Biochemist: What is the target, and where does the antibody sit?

Structural biologist: It is Sel1 from Stappiaceae, possibly just one domain. The modelled site spans helices and adjoining loops, mixing nonpolar side chains with glutamates. Structures and binding effects are all computed estimates, untested by experiment.

Biochemist: The target sequence is: MARYEVHSEELAGFGESQMSADILFQMGLDSACGRNGFTDLVTAHKWFNIAALKGNKAAVQYRKEISDEMTREEIAEAQRSAREWLSMH

The starting Fv, numbered sequentially along each chain, is: VH: QVQLVESGGGLVKPGGSLRLSCAASGFTPLLSIRTWIRQAPGQGLEWVSYIIDFLDIKYYADSVKGRFTISRDNAKNSLFLQMNSLRVEDTAVYYCARGTLRGKLDVWGQGTTVTVSS VL: DIQMTQSPSSLSASVGDRVTITCRASQSINNELNWYQQKPGKAPKLLIYAASSLHSGVPSRFSGSGSGTDFTLTISSLQPEDFATYYCQQNLLLSPWTFGQGTRLEIK

In silico complex, binder last:
Amino acid sequence: MARYEVHSEELAGFGESQMSADILFQMGLDSACGRNGFTDLVTAHKWFNIAALKGNKAAVQYRKEISDEMTREEIAEAQRSAREWLSMH
Amino acid sequence: QVQLVESGGGLVKPGGSLRLSCAASGFTPLLSIRTWIRQAPGQGLEWVSYIIDFLDIKYYADSVKGRFTISRDNAKNSLFLQMNSLRVEDTAVYYCARGTLRGKLDVWGQGTTVTVSS
Amino acid sequence: DIQMTQSPSSLSASVGDRVTITCRASQSINNELNWYQQKPGKAPKLLIYAASSLHSGVPSRFSGSGSGTDFTLTISSLQPEDFATYYCQQNLLLSPWTFGQGTRLEIK
């Protein structure tokens, strides 16, 4: 009886938060490899940063490594874009 | 500091097989593109294959598709190239190289020589 | 596959000269182009990545420019140790990579 309600709400809570962070991490990987075009490291850094804040632990190391390939200006833009996204979501 | 050392080259008859190995030492980034490049005697560089480590996605030059297989063993920090159905035109020095997301190949091994001859 | 065409195939120059080598892609590759130097009997060495970024430890007399389909490697003042063969390489991920045919630079 309450099983589906309890499981749904708990799974939705965990699943939504973890799936959102994992989806953002995957978006970061897709941007980094240019899956829908050319490599876009600014967008990849943005998604890794947001995914890390939302609890994806792998995104922390990927963000660090991608930063080694970026200029200071590119990193600043990625950070600004991440803050903007977070203010709307 | 990363160093790459190739091994497994040698003389083989047409139709034969060889397995090349590339041992890496030092730090290996998560965002690695590992690759094989060859150079026939007196010729330019020819890309053979790469693997995108973090996606486990492999690409091959048309000249080697169906005959060569790239693989890796991350626990041993090693890259491999299984070469089957070898042809005379596969004669070359084979280099392994490591790249990052910009695909820049900033670390190269010394090369291993493969000779395919009757 | 994306074809990479280098010009010239070979070139002779004197120490101190400005040298320009060009590379053309058969379709746009944005800035996903690398330049390598290779001396006989040795593995290639990376010079330039992302069309214009100088690799660590490479002398500042080397520079790269271009975007899209047309790319240039420039040596502003040729030194004796610059005698080598130079290769461009496109590196779009999720597709085959290709090298230019090479440019052999000889010192007069």

We compare each mutant with the parent, the best design so far. Would heavy-chain p.Leu30Val beat it?

Structural biologist: Probably not; they'd be even, so leucine stays. Either residue in this CDR-H1 position rests against target Gln61, Tyr62 and Glu65. The hydrogen bond to Glu65 comes from the backbone and survives the shortening.

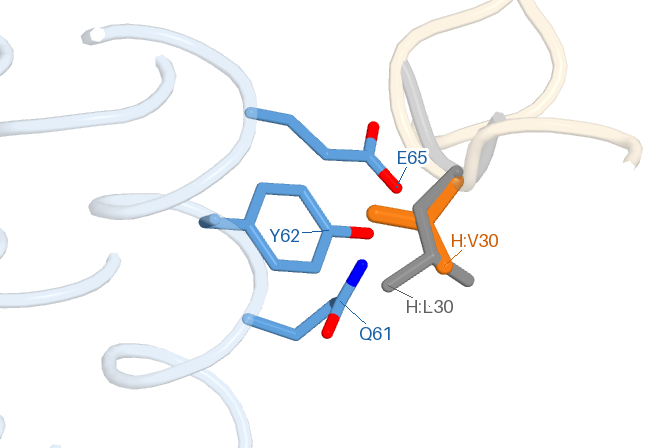
Heavy-chain p.Leu30Val by target Gln61, Tyr62 and Glu65, with the old side chain gray, the new one orange and target residues blue. These views use one predicted model apiece and draw its polar contacts as dashes; the description keeps to bonds found in a majority of the models.

Biochemist: Would heavy-chain p.Leu55Val, in CDR-H2, hurt binding?

Structural biologist: No, it should help, and this mutant becomes the parent. Leucine touches target Leu29 and Cys33; valine keeps only Cys33, but neighboring heavy-chain Phe54 now reaches target Ala32. A shorter side chain may let the loop settle closer.

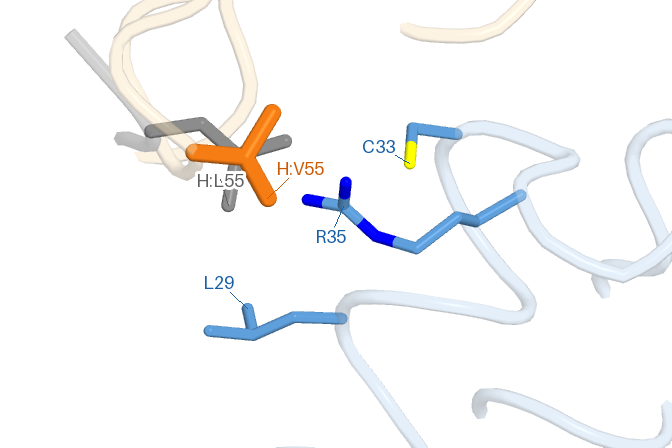
Heavy-chain p.Leu55Val by target Leu29, Cys33 and Arg35.

Biochemist: Would heavy-chain p.Val55Phe outcompete that parent?

Structural biologist: No, plausibly it would lose badly. The ring reaches target Leu29 as well as Cys33, but heavy-chain Phe54 loses target Ala32, and heavy-chain Leu31 loses its packing against target Glu65 and Ile66. The bulk seems to displace its neighbors.

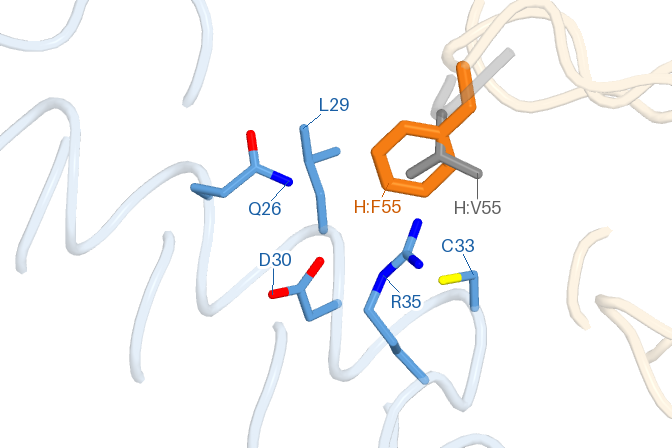
Heavy-chain p.Val55Phe by target Leu29, Cys33 and Arg35.

Biochemist: What's the likely effect of light-chain p.Leu93Val, in CDR-L3?

Structural biologist: Likely a loss in binding. Both residues meet target Cys33, and heavy-chain Leu101 even gains contact with target Glu69, so the contacts don't explain the drop.

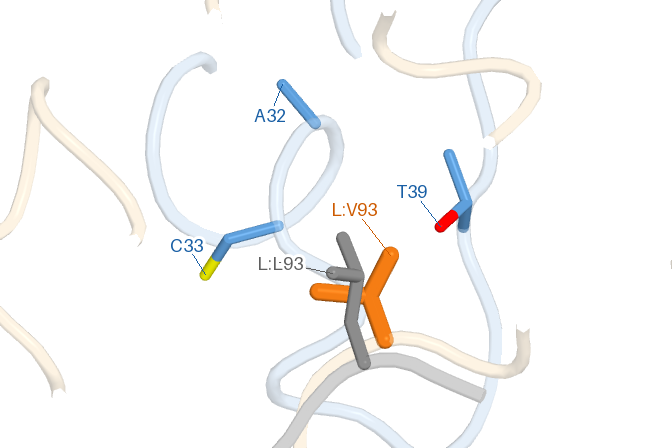
Light-chain p.Leu93Val by target Ala32, Cys33 and Thr39.

Biochemist: Does binding survive heavy-chain p.Phe54Met intact?

Structural biologist: No, it is predicted to weaken sharply. Methionine touches the same target residues as phenylalanine: Leu29, Ala32, Cys33 and Tyr62. Presumably a flexible chain fills this largely nonpolar patch less well than a broad, rigid ring.

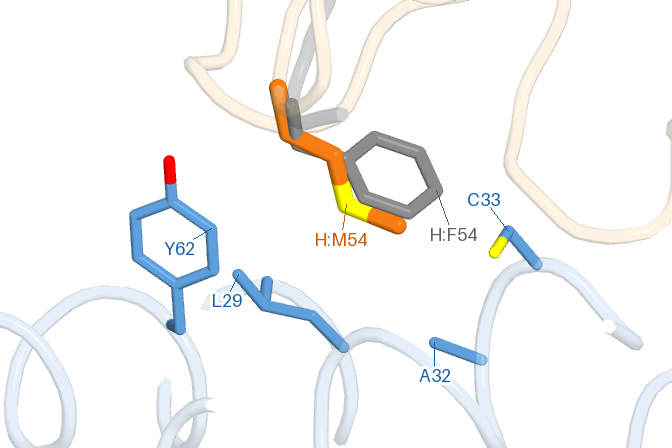
Heavy-chain p.Phe54Met by target Leu29, Ala32, Cys33 and Tyr62.

Biochemist: Would heavy-chain p.Phe54Leu be worth keeping?

Structural biologist: No, predicted binding declines steeply. The mutant can't be placed reliably on the target, so its contacts are unknown. Hydrophobicity alone seems insufficient here.

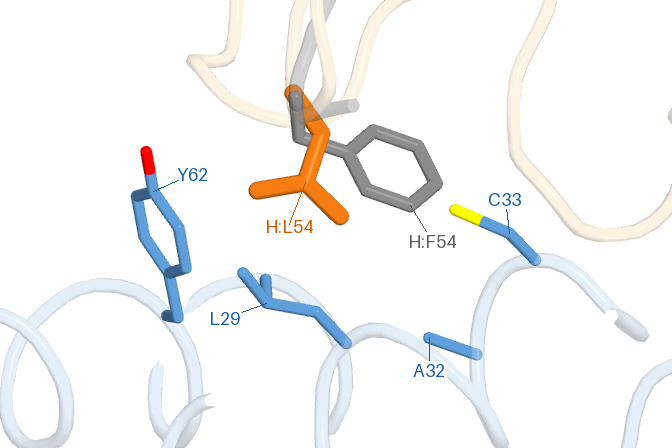
Heavy-chain p.Phe54Leu by target Leu29, Ala32, Cys33 and Tyr62.

Biochemist: If heavy-chain p.Thr100Ile were built, would it beat the parent?

Structural biologist: Most likely, yes, and it carries forward. This CDR-H3 threonine both hydrogen-bonds to target Glu69 and lies against it; isoleucine keeps only the packing. Covering the glutamate's carbon stem may be worth more than a hydrogen bond that water can also supply.

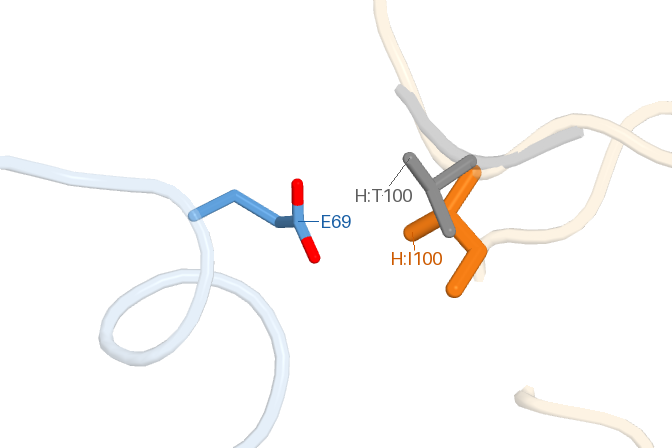
Heavy-chain p.Thr100Ile by target Glu69.

Biochemist: Would heavy-chain p.Val55Ala hurt?

Structural biologist: Yes, it's predicted to hurt. Alanine gives up valine's contact with target Cys33 and merely grazes Arg35. A methyl group is apparently too small for the space.

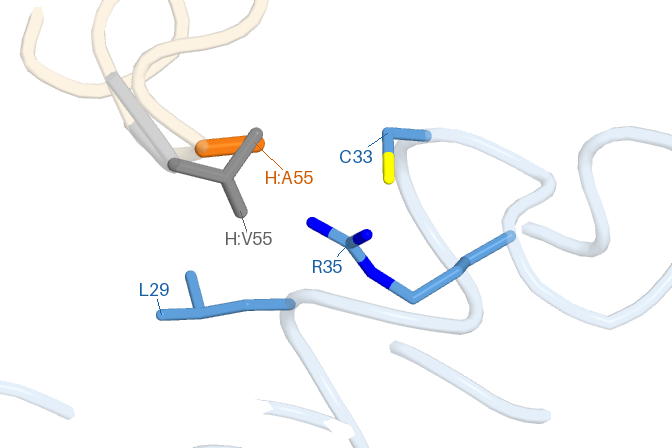
Heavy-chain p.Val55Ala by target Leu29, Cys33 and Arg35.

Biochemist: Would light-chain p.Leu94Lys, in CDR-L3, outcompete the parent?

Structural biologist: No, plausibly it would lose. Leucine lies against target Cys33 and Arg35. Lysine stays by Arg35 and hydrogen-bonds to its backbone, but leaves Cys33. Placing a positive charge beside an arginine may add to the cost.

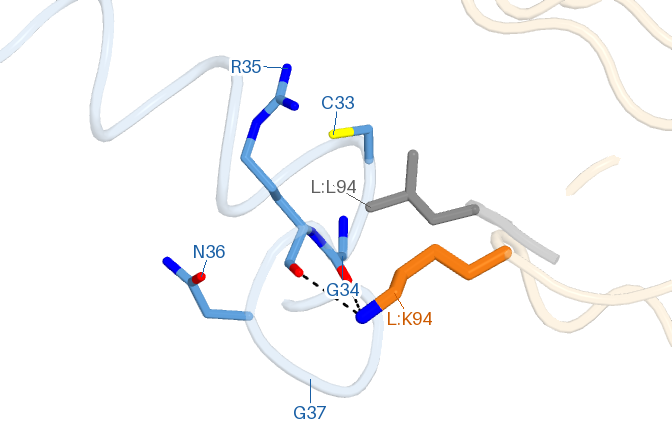
Light-chain p.Leu94Lys by target Cys33, Gly34 and Arg35.

Biochemist: And the likely effect of light-chain p.Leu94His?

Structural biologist: Likely no real change, so leucine remains. Histidine trades the packing for hydrogen bonds to the backbone of target Cys33 and Gly34. Meanwhile heavy-chain Phe54, Leu101 and Arg102 lose touch with target Tyr62, Ile66 and Leu41, respectively. Gains and losses may cancel.

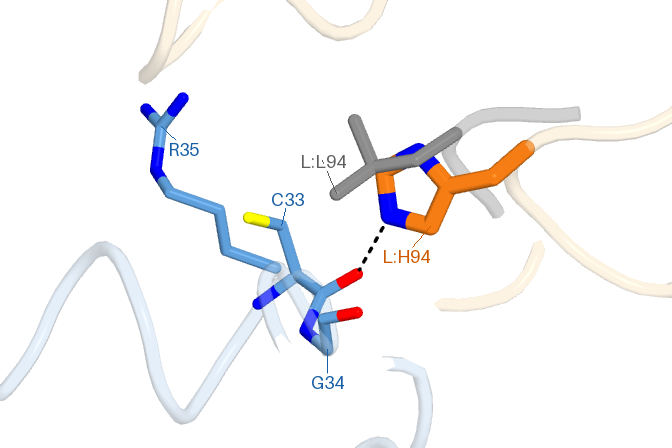
Light-chain p.Leu94His by target Cys33, Gly34 and Arg35.

Biochemist: Does binding come through heavy-chain p.Phe54His intact?

Structural biologist: No, it is expected to weaken greatly, and no dependable model of the complex emerges. Histidine is aromatic but smaller and polar, probably a poor match for the patch around target Leu29 and Ala32.

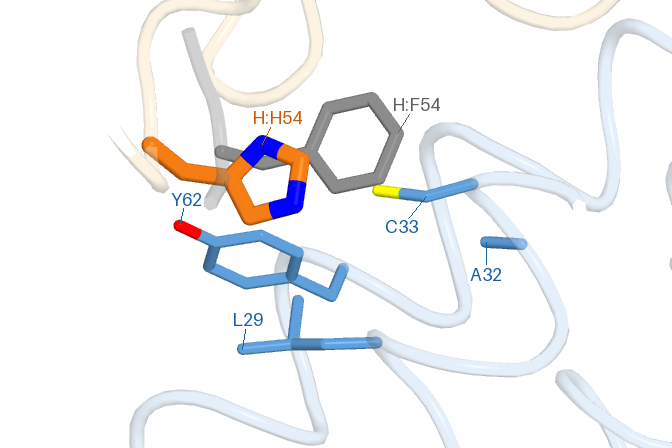
Heavy-chain p.Phe54His by target Leu29, Ala32, Cys33 and Tyr62.

Biochemist: Would heavy-chain p.Leu101Tyr, in CDR-H3, be worth adopting?

Structural biologist: No, modelled binding declines. Leucine nestles among target Ala32, Leu41, Ile66 and Glu69. Tyrosine keeps Leu41 and Glu69 and adds Thr39, but loses Ala32 and Ile66. The salt bridge from heavy-chain Arg102 to target Glu74 also goes, suggesting the ring is too large and shifts the loop.

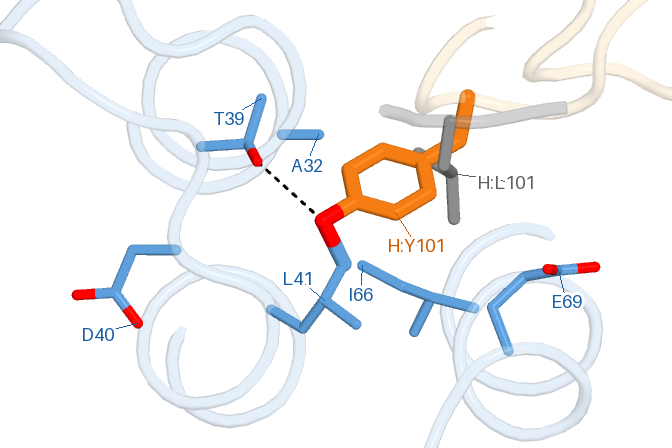
Heavy-chain p.Leu101Tyr by target Ala32, Thr39, Leu41, Ile66 and Glu69.

Biochemist: Would light-chain p.Glu32Arg, in CDR-L1, beat the parent?

Structural biologist: Most likely, yes, making it the new parent. The glutamate hydrogen-bonds to target Thr39 in the starting design, but by now only brushes Phe38 and Thr39; arginine just skims Thr39. Elsewhere, the backbones of heavy-chain Leu101 and Arg102 gain hydrogen bonds to target Glu69, while heavy-chain Lys104 loses its salt bridge to it. The benefit may be indirect, through reseating CDR-H3 or better complementing the site's glutamates.

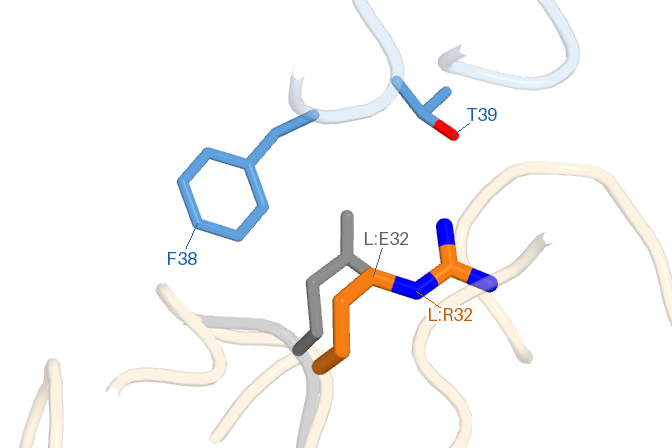
Light-chain p.Glu32Arg by target Phe38 and Thr39.

Biochemist: Would heavy-chain p.Val55Thr hurt?

Structural biologist: Yes, it's predicted to hurt a lot. In this parent, valine meets both target Leu29 and Cys33. Threonine scarcely reaches Cys33, and heavy-chain Phe54 loses target Ala32. The shapes are similar, so the hydroxyl is probably unwelcome on this nonpolar surface.

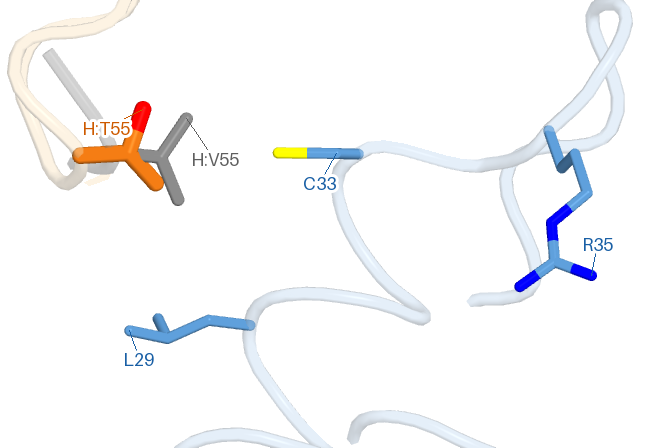
Heavy-chain p.Val55Thr by target Leu29, Cys33 and Arg35.

Biochemist: Would heavy-chain p.Leu30Ile outcompete the parent?

Structural biologist: Plausibly not; they look evenly matched, and the parent stands. Packing against target Gln61, Tyr62 and Glu65 persists, as does the backbone hydrogen bond. As with valine, the exact branching seems unimportant.

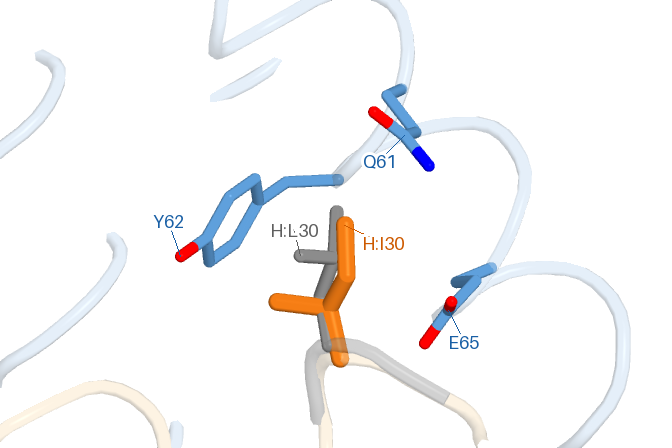
Heavy-chain p.Leu30Ile by target Gln61, Tyr62 and Glu65.

Biochemist: What's the likely effect of heavy-chain p.Phe54Leu on the current parent?

Structural biologist: Likely a large loss, again without a trustworthy binding geometry. The intervening swaps apparently don't relieve the need for phenylalanine against target Leu29, Ala32, Cys33 and Tyr62.

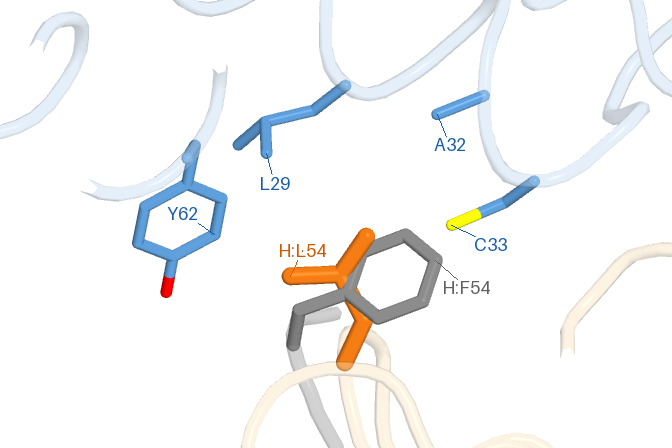
Heavy-chain p.Phe54Leu by target Leu29, Ala32, Cys33 and Tyr62.

Biochemist: Which design comes out best overall?

Structural biologist: The one with heavy-chain p.Leu55Val/p.Thr100Ile and light-chain p.Glu32Arg. It is predicted to bind far better than the start, with a confidently modelled interface. Its sequence is: VH: QVQLVESGGGLVKPGGSLRLSCAASGFTPLLSIRTWIRQAPGQGLEWVSYIIDFVDIKYYADSVKGRFTISRDNAKNSLFLQMNSLRVEDTAVYYCARGILRGKLDVWGQGTTVTVSS VL: DIQMTQSPSSLSASVGDRVTITCRASQSINNRLNWYQQKPGKAPKLLIYAASSLHSGVPSRFSGSGSGTDFTLTISSLQPEDFATYYCQQNLLLSPWTFGQGTRLEIK

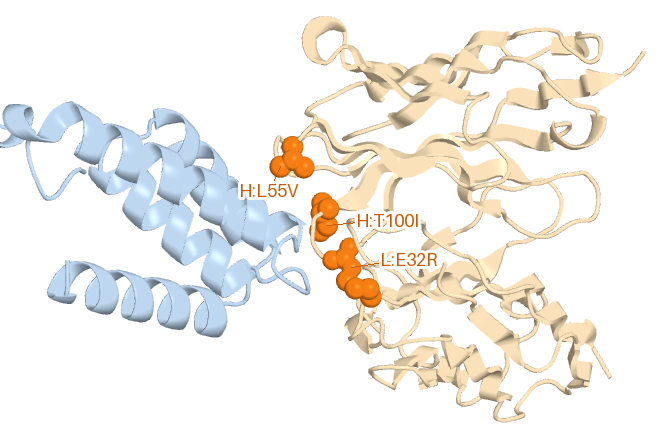
The whole final complex, target pale blue and binder pale orange, with side chains that differ from the start as orange spheres.

Biochemist: So what does this target want from a binder?

Structural biologist: The predictions favor closely fitted nonpolar side chains around target Leu29, Ala32, Cys33 and Tyr62: phenylalanine at heavy-chain 54, valine at heavy-chain 55, and leucine rather than valine at light-chain 93.

In CDR-H3 they favor Ile100 against target Glu69 and Leu101 among target Ala32, Leu41 and Ile66, with Arg102 bridging to target Glu74. Arginine is preferred to glutamate at light-chain 32, despite little direct contact.

Heavy-chain 30 and 31 offer backbone hydrogen bonds to target Glu65, and position 30 tolerates leucine, valine or isoleucine. Light-chain 94 accepts leucine or histidine.

The predictions argue against replacing heavy-chain Phe54, putting a bulky, tiny or polar residue at heavy-chain 55, and using tyrosine at heavy-chain 101 or lysine at light-chain 94.